# Tuning a nanobody against a Pasteurella YrhB domain

The target is a YrhB domain-containing protein from Pasteurella.

Target sequence: MITKQYAQNKIEKLLKSDFKDQVVILEEATIESKFCWVFFYQSKKYIETQDFSYQLAGNAPYIVSKIDGAIEETGTAYNIAHYIDIFENKMKRSKI

Starting nanobody, numbered sequentially: EVQLVESGGGLVQPGGSLRLSCTTSTSISNILVTGWYRQAPGKQRELVASILFDGYTKYADSMKGRFTISRDNARNTVFLEMNNLTTEDTAVYYCNAIVYEPGGYLSIYWGQGTQVTVSS

Predicted complex (target, then binder):
Amino acid sequence: MITKQYAQNKIEKLLKSDFKDQVVILEEATIESKFCWVFFYQSKKYIETQDFSYQLAGNAPYIVSKIDGAIEETGTAYNIAHYIDIFENKMKRSKI
Amino acid sequence: EVQLVESGGGLVQPGGSLRLSCTTSTSISNILVTGWYRQAPGKQRELVASILFDGYTKYADSMKGRFTISRDNARNTVFLEMNNLTTEDTAVYYCNAIVYEPGGYLSIYWGQGTQVTVSS
């Protein structure tokens, strides 16, 4: 299985491509599940200033598979447990 | 908007214990992460501990074994139990909440802080 740091590095690379150095992973919010990690991110400037004009919207968290490092973007319509359950059920079926 | 109110700070002798409380204006089961940060004079604010919506806890390495974060969902309250305190634990302790809101907003809220002073 891949490490958390390897998964985080993949997401940081993706975020740098999309946002350059303007965002950061909120490590305190990172979730570990049986078959995946979930990474949340937000604007550095929003974090530093608490100014809502810098707040990102629609920045759904990313799921990274512990098995192969595949990245899936989640959604914003449901809580994160919903998206984790979908991913975990899919992984259980794949192993059978 | 989420409001956070800290309590339980005060003066304690070295080796002593305190319990901090953070009461939230919304159900903590709906908050992605609740946590405690601290800031000593002249230093940057640092993470102490956090608790995720599913109850999973995280600690800064220097706090392991001495501090315990927990929650009471019925009271909308998160606790920080602090044991074996030293003068280096003197700081203002801030409650923090990270909320994942509909529409994809990840909002961050802070309390006003509670002073902890460890002194003989």
């Amino acid at each position: 299985m891949i490490t958390k740091q390897y998964a985080q590095n993949k997401i940081e690379k993706l975020l740098k491509s999309d946002f350059k150095d303007q965002v950061v992973i909120l490590e305190e919010a990172t979730i570990e599940s049986k078959f995946c990690w979930v990474f949340f991110y937000q604007s550095k400037k929003y974090i530093e200033t608490q100014d809502f004009s810098y707040q990102l919207a629609g920045n759904a968290p990313y799921i990274v598979s512990k098995i192969d490092g595949a990245i899936e973007e989640t959604g914003t319509a449901y809580n994160i447990a919903h998206y984790i359950d979908i991913f975990e059920n899919k992984m259980k079926r794949s192993k059978i | 908007e989420v409001q956070l109110v800290e309590s339980g700070g005060g003066l304690v002798q070295p080796g002593g214990s305190l319990r901090l409380s953070c009461t939230t204006s919304t159900s903590i089961s709906n908050i992605l992460v609740t946590g405690w940060y601290r800031q000593a004079p002249g230093k940057q604010r640092e993470l102490v501990a956090s608790i995720l919506f599913d109850g999973y806890t995280k600690y800064a390495d220097s706090m392991k074994g001495r501090f315990t974060i927990s929650r009471d969902n019925a009271r909308n309250t998160v606790f920080l139990e602090m044991n074996n305190l030293t003068t280096e634990d003197t700081a203002v302790y801030y409650c923090n909440a990270i909320v994942y809101e509909p529409g994809g907003y990840l909002s961050i809220y802070w309390g006003q802080g509670t002073q902890v002073t460890v002194s003989s």

All structures and binding effects described here, however plausible, are computed predictions rather than measurements.

## Trial 1: G103E

G103E, in the binder's CDR3, is predicted to leave binding essentially unchanged. Glycine only grazes target G58 and T76, and glutamate does the same, so the added charge appears to find no partner. The starting design remains the parent sequence.

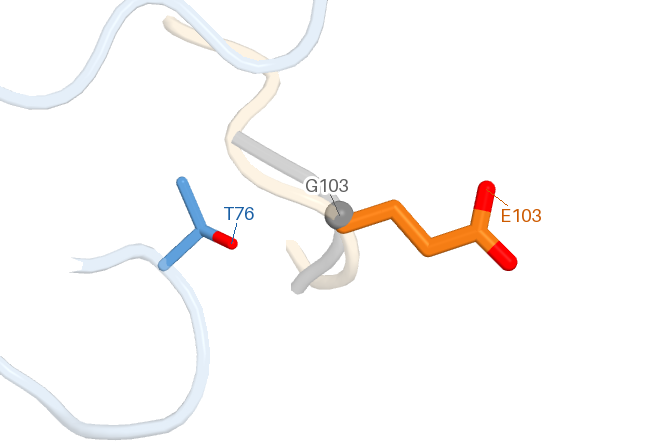
G103E near target T76, with the old residue in gray, the new one in orange and the target in blue. Throughout, dashed lines are the polar contacts of just the one model drawn; a bond that most other predictions lack is treated as absent in the text.

## Trial 2: F53L and I98V

Combining F53L in CDR2 with I98V in CDR3 is predicted to weaken binding sharply. In the parent, F53 rests against target I31 and I80, and I98 against target L26 and E28. Both replacements are smaller and may leave gaps, but the variant cannot be placed reliably on the target.

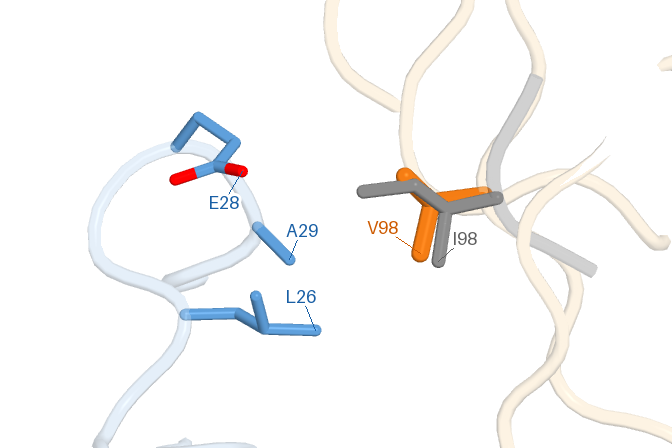
I98V beside target L26, E28 and A29.

## Trial 3: L32M

The CDR1 substitution L32M is predicted to diminish binding. The parent's leucine leans on target F40, while the variant's binding geometry is uncertain. A compact, branched side chain may suit that ring better than flexible methionine.

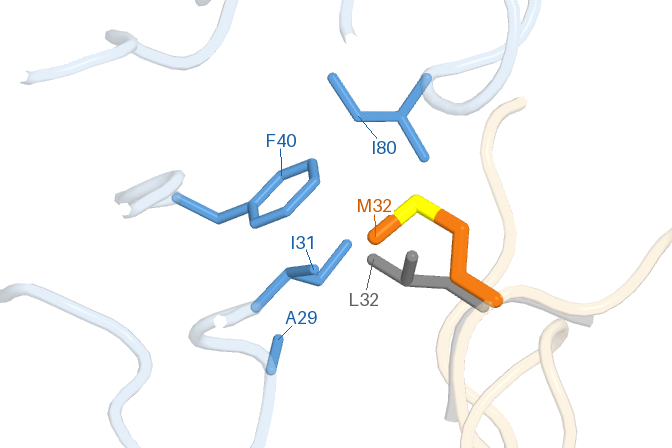
L32M among target A29, I31, F40 and I80.

## Trial 4: L52V and S107L

For L52V in CDR2 with S107L in CDR3, the predicted effect is negative. Binder L52 normally touches target I31, and S107 hydrogen-bonds to target Q55. Valine has less reach and leucine lacks a hydroxyl, so either could be costly, though no dependable model of the complex emerges.

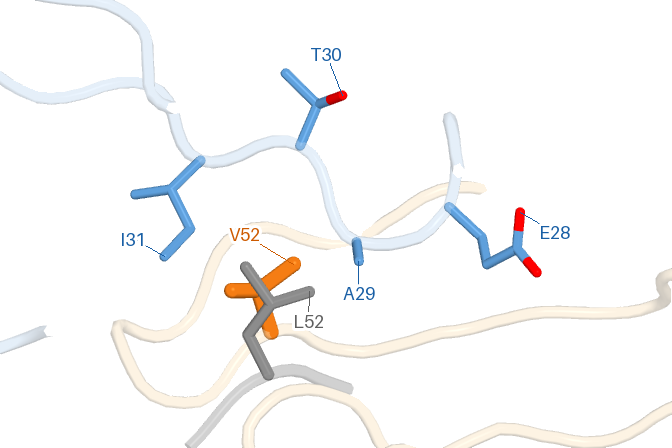
L52V alongside target E28, A29, T30 and I31.

## Trial 5: F53M

On its own, F53M in CDR2 is predicted to weaken binding. Methionine keeps the contact with target I80 but gives up I31. Binder L52 also loses I31, and the hydrogen bonds from binder Y37 to target E28 and from binder K58 to the target E27 backbone disappear. The phenyl ring seems to help seat this whole side of the interface.

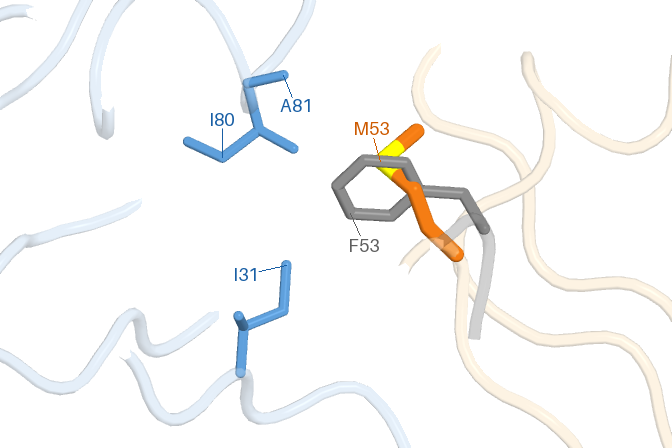
F53M with target I31, I80 and A81.

## Trial 6: E101Y and Y105I

Together, the CDR3 substitutions E101Y and Y105I are predicted to boost binding greatly. Position 101 has no lasting target contact before or after, and I105 only brushes target Q55 and A57, where tyrosine lay snugly. Binder Y100 loses its hydrogen bond to the target G75 backbone, and binder K58 approaches the like-charged target K4.

These changes do not explain the gain. The loop may settle differently, since the backbone of binder G103 now hydrogen-bonds to the backbones of target G58 and T76. Both substitutions enter the parent sequence.

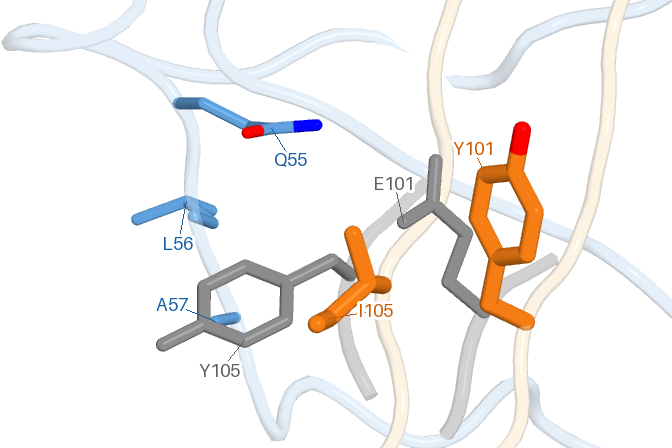
Y105I and E101Y, with target Q55, L56 and A57.

## Trial 7: I105F and S107V

Pairing I105F with S107V in CDR3 is predicted to diminish binding. F105 settles against target A57, while V107 trades serine's hydrogen bond to target Q55 for contact with target F52. The nonpolar gains may not repay the lost bond, but the two effects cannot be separated.

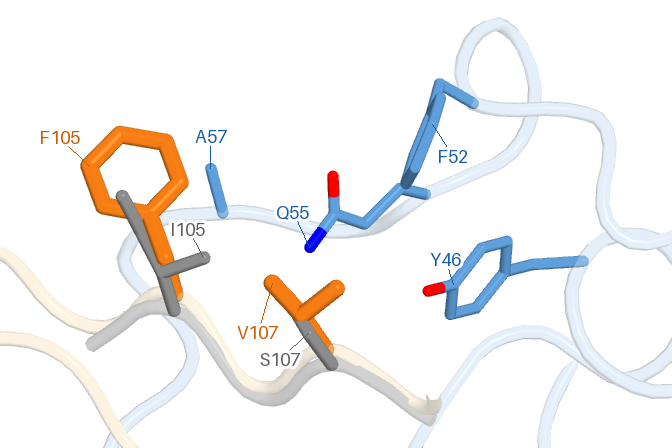
S107V and I105F near target Y46, F52, Q55 and A57.

## Trial 8: L32F and G103E

The predicted effect of L32F in CDR1 plus G103E in CDR3 is strongly negative. F32 still meets target F40, and E103 keeps the backbone bond to target G58 but loses the one to T76. Binder Y37, L47 and S50 gain contacts with target E28, while binder F53, Y100 and L106 lose target I31, P61 and L26, respectively.

The larger ring may shift the binder. However, G103E was neutral only in a parent without those backbone bonds, so it could share the blame.

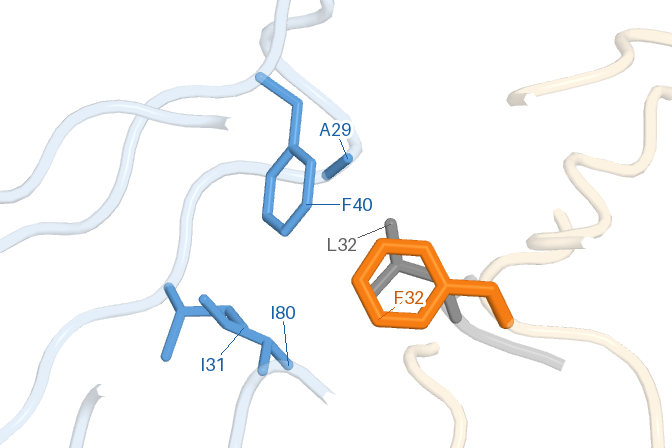
L32F surrounded by target A29, I31, F40 and I80.

## Trial 9: Y101E and I105F

Y101E with I105F, both in CDR3, is predicted to weaken binding. Position 101 still has no stable partner, and F105 lies against target A57. Binder F53 gains target A81 and Y100 regains its bond to target G75, but G103 loses its backbone bonds to target G58 and T76. That pairing may matter more than the added contacts.

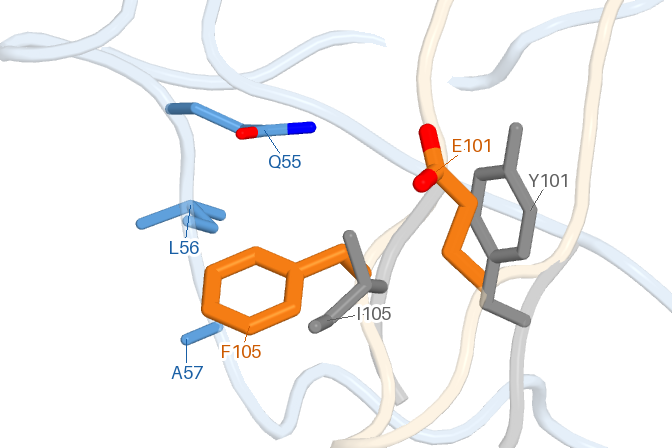
I105F and Y101E, with target Q55, L56 and A57.

## Trial 10: Y100K and I105M

Introducing Y100K and I105M into CDR3 is predicted to diminish binding severely. The parent's Y100 sits against target F40 and P61, whereas I105 has only glancing contacts. A charged lysine on that nonpolar surface is the likelier problem, although the variant's position is too uncertain to tell.

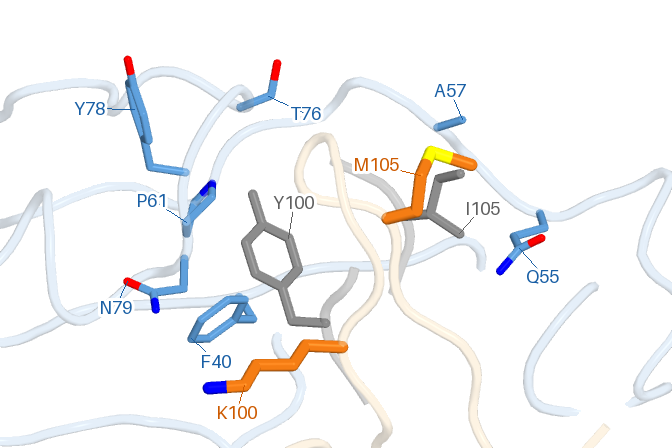
Y100K and I105M laid onto the parent's pose, near target F40, Q55, A57, P61, T76 and N79.

## Trial 11: G103Q and I105W

For G103Q and I105W in CDR3, the predicted effect is large and negative. Tryptophan makes fuller contact with target Q55 and A57, and binder Y100 recovers its bond to target G75. Q103 keeps the backbone bond to target T76 but loses G58. Glycine may allow a loop shape that these bulkier residues disturb.

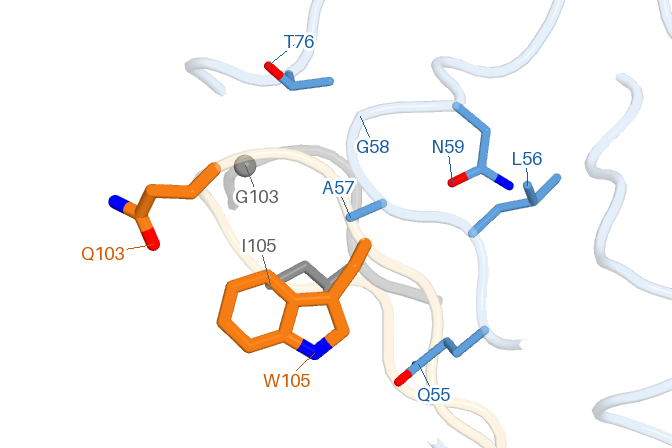
G103Q and I105W beside target Q55, A57, G58, N59 and T76.

## Trial 12: V33L and L106E

V33L in CDR1 with L106E in CDR3 is predicted to weaken binding drastically. In the parent, V33 fits against target E28 and A29. Binder L106 contacts target L26 and F40 while its backbone bonds to target Q42 and Q55. The variant has no trustworthy placement, but burying a carboxylate there would probably be costly, and L33 might crowd its neighbors.

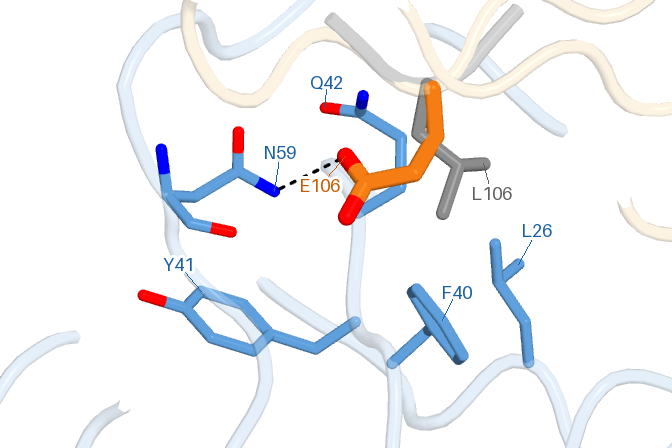
L106E among target L26, F40, Y41, Q42 and N59.

## Trial 13: S50R and F53M

The CDR2 pair S50R and F53M is predicted to diminish binding substantially. Arginine lies against target E28, which serine hardly reached, but M53 only skims target I31 and I80. As with F53M alone, binder Y37 loses its bond to E28 and L52 loses I31. Binder K58 moves away from target K4, yet neither that relief nor arginine's complementary charge appears to compensate.

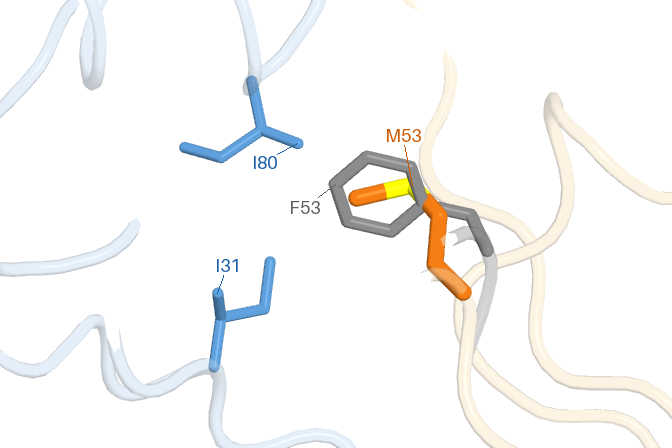
F53M next to target I31 and I80.

## Trial 14: Y100W

Y100W in CDR3 is predicted to strengthen binding. Tryptophan keeps tyrosine's contacts with target F40 and P61 and extends to T76, N79, I80 and Y83. The broader indole ring probably fills this largely nonpolar site more completely. W100 joins the parent sequence.

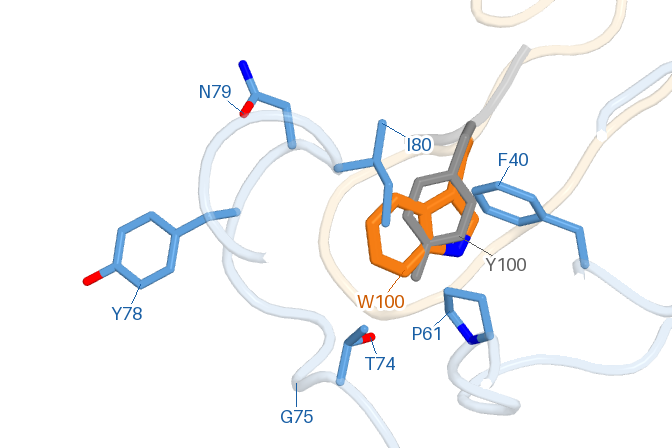
Y100W amid target F40, P61, G75, N79 and I80.

## Trial 15: I28L and S107T

With I28L in CDR1 and S107T in CDR3, the predicted effect is positive. Binder position 28 makes no sustained target contact either way. Threonine retains the hydrogen bond to target Q55 and adds contact with target F52, although binder I98 and I108 lose touch with target L26.

Offering both a hydroxyl and a methyl group plausibly helps, since valine reached F52 only at the expense of the bond. Still, I28L may contribute, and both are carried forward.

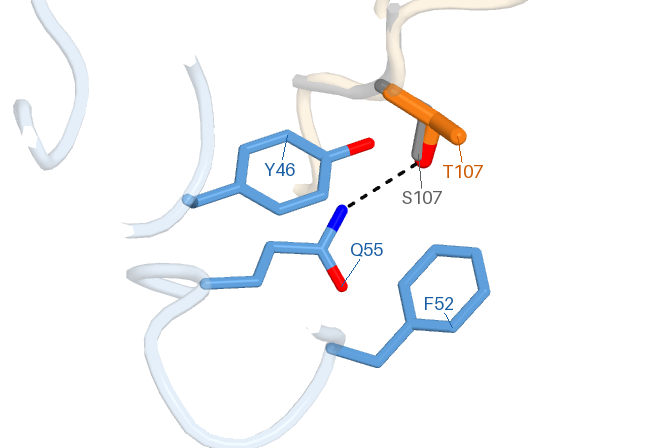
S107T with target Y46, F52 and Q55.

## Trial 16: I98R and T107N

I98R and T107N in CDR3 are together predicted to weaken binding markedly. The parent's I98 rests on target E28, and T107 engages target F52 and Q55. Arginine may be too long despite E28's opposite charge, and asparagine lacks threonine's methyl group. The variant's pose is too uncertain to check either idea.

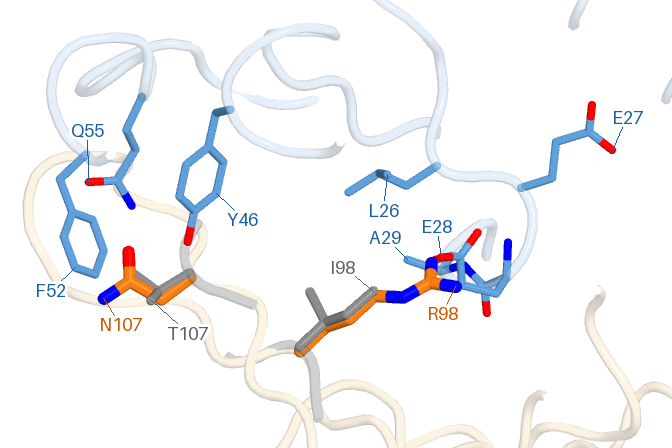
I98R and T107N laid onto the parent's pose, near target L26, E28, Y46, F52 and Q55.

## Trial 17: V33L and W100R

For V33L in CDR1 with W100R in CDR3, the predicted effect is heavily negative. The variant, which cannot be positioned reliably, alters the fit against target E28 and A29 and removes the indole spanning target F40, P61 and their neighbors. Arginine seems a poor match for that site, though V33L appeared in another sharply weakened variant too.

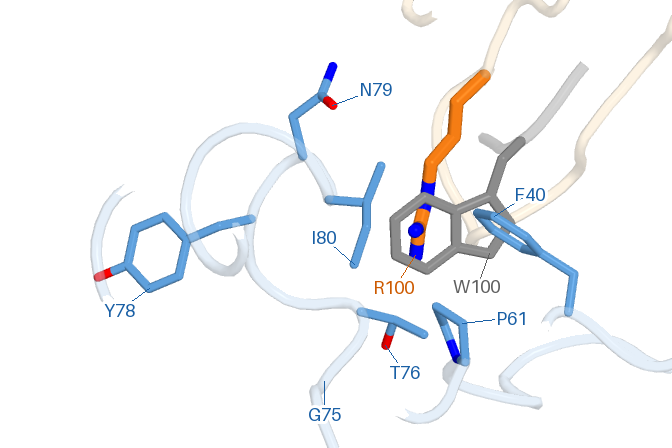
W100R near target F40, P61, T76, N79 and I80.

## What this target wants from a binder

The best design comes from trial 15 and carries I28L, Y100W, E101Y, Y105I and S107T. It is predicted to bind far more strongly than the starting nanobody, with a confidently modelled interface.

Final sequence: EVQLVESGGGLVQPGGSLRLSCTTSTSLSNILVTGWYRQAPGKQRELVASILFDGYTKYADSMKGRFTISRDNARNTVFLEMNNLTTEDTAVYYCNAIVWYPGGILTIYWGQGTQVTVSS

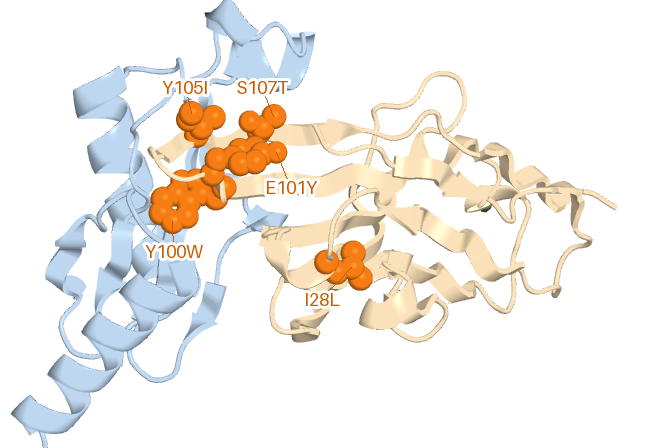
The final complex, with the target in pale blue, the binder in pale orange and the substituted side chains as orange spheres.

The predictions favor well-fitted nonpolar side chains at the core. Single substitutions give the clearest evidence: tryptophan at binder position 100 for the site around target F40, P61 and I80, phenylalanine at 53 against target I31 and I80, and leucine at 32 against target F40. Binder V33, L52, I98 and L106 also look worth keeping, though they were changed only in pairs.

Hydrogen bonds complete the modelled interface. Binder Y37 and K58 hold the target's E27 to T30 stretch, while the backbones of G103, G104, L106 and I108 anchor CDR3. Position 107 appears to want a small hydroxyl-bearing residue, with threonine serving both target Q55 and F52. Binder Y101 and I105 are favored as a pair despite making little direct contact.

On the evidence of paired substitutions, the predictions discourage charges at binder positions 98, 100 and 106, extra bulk at 32, 33 or 103, and a return to aromatic rings at 105, even where a change adds contacts.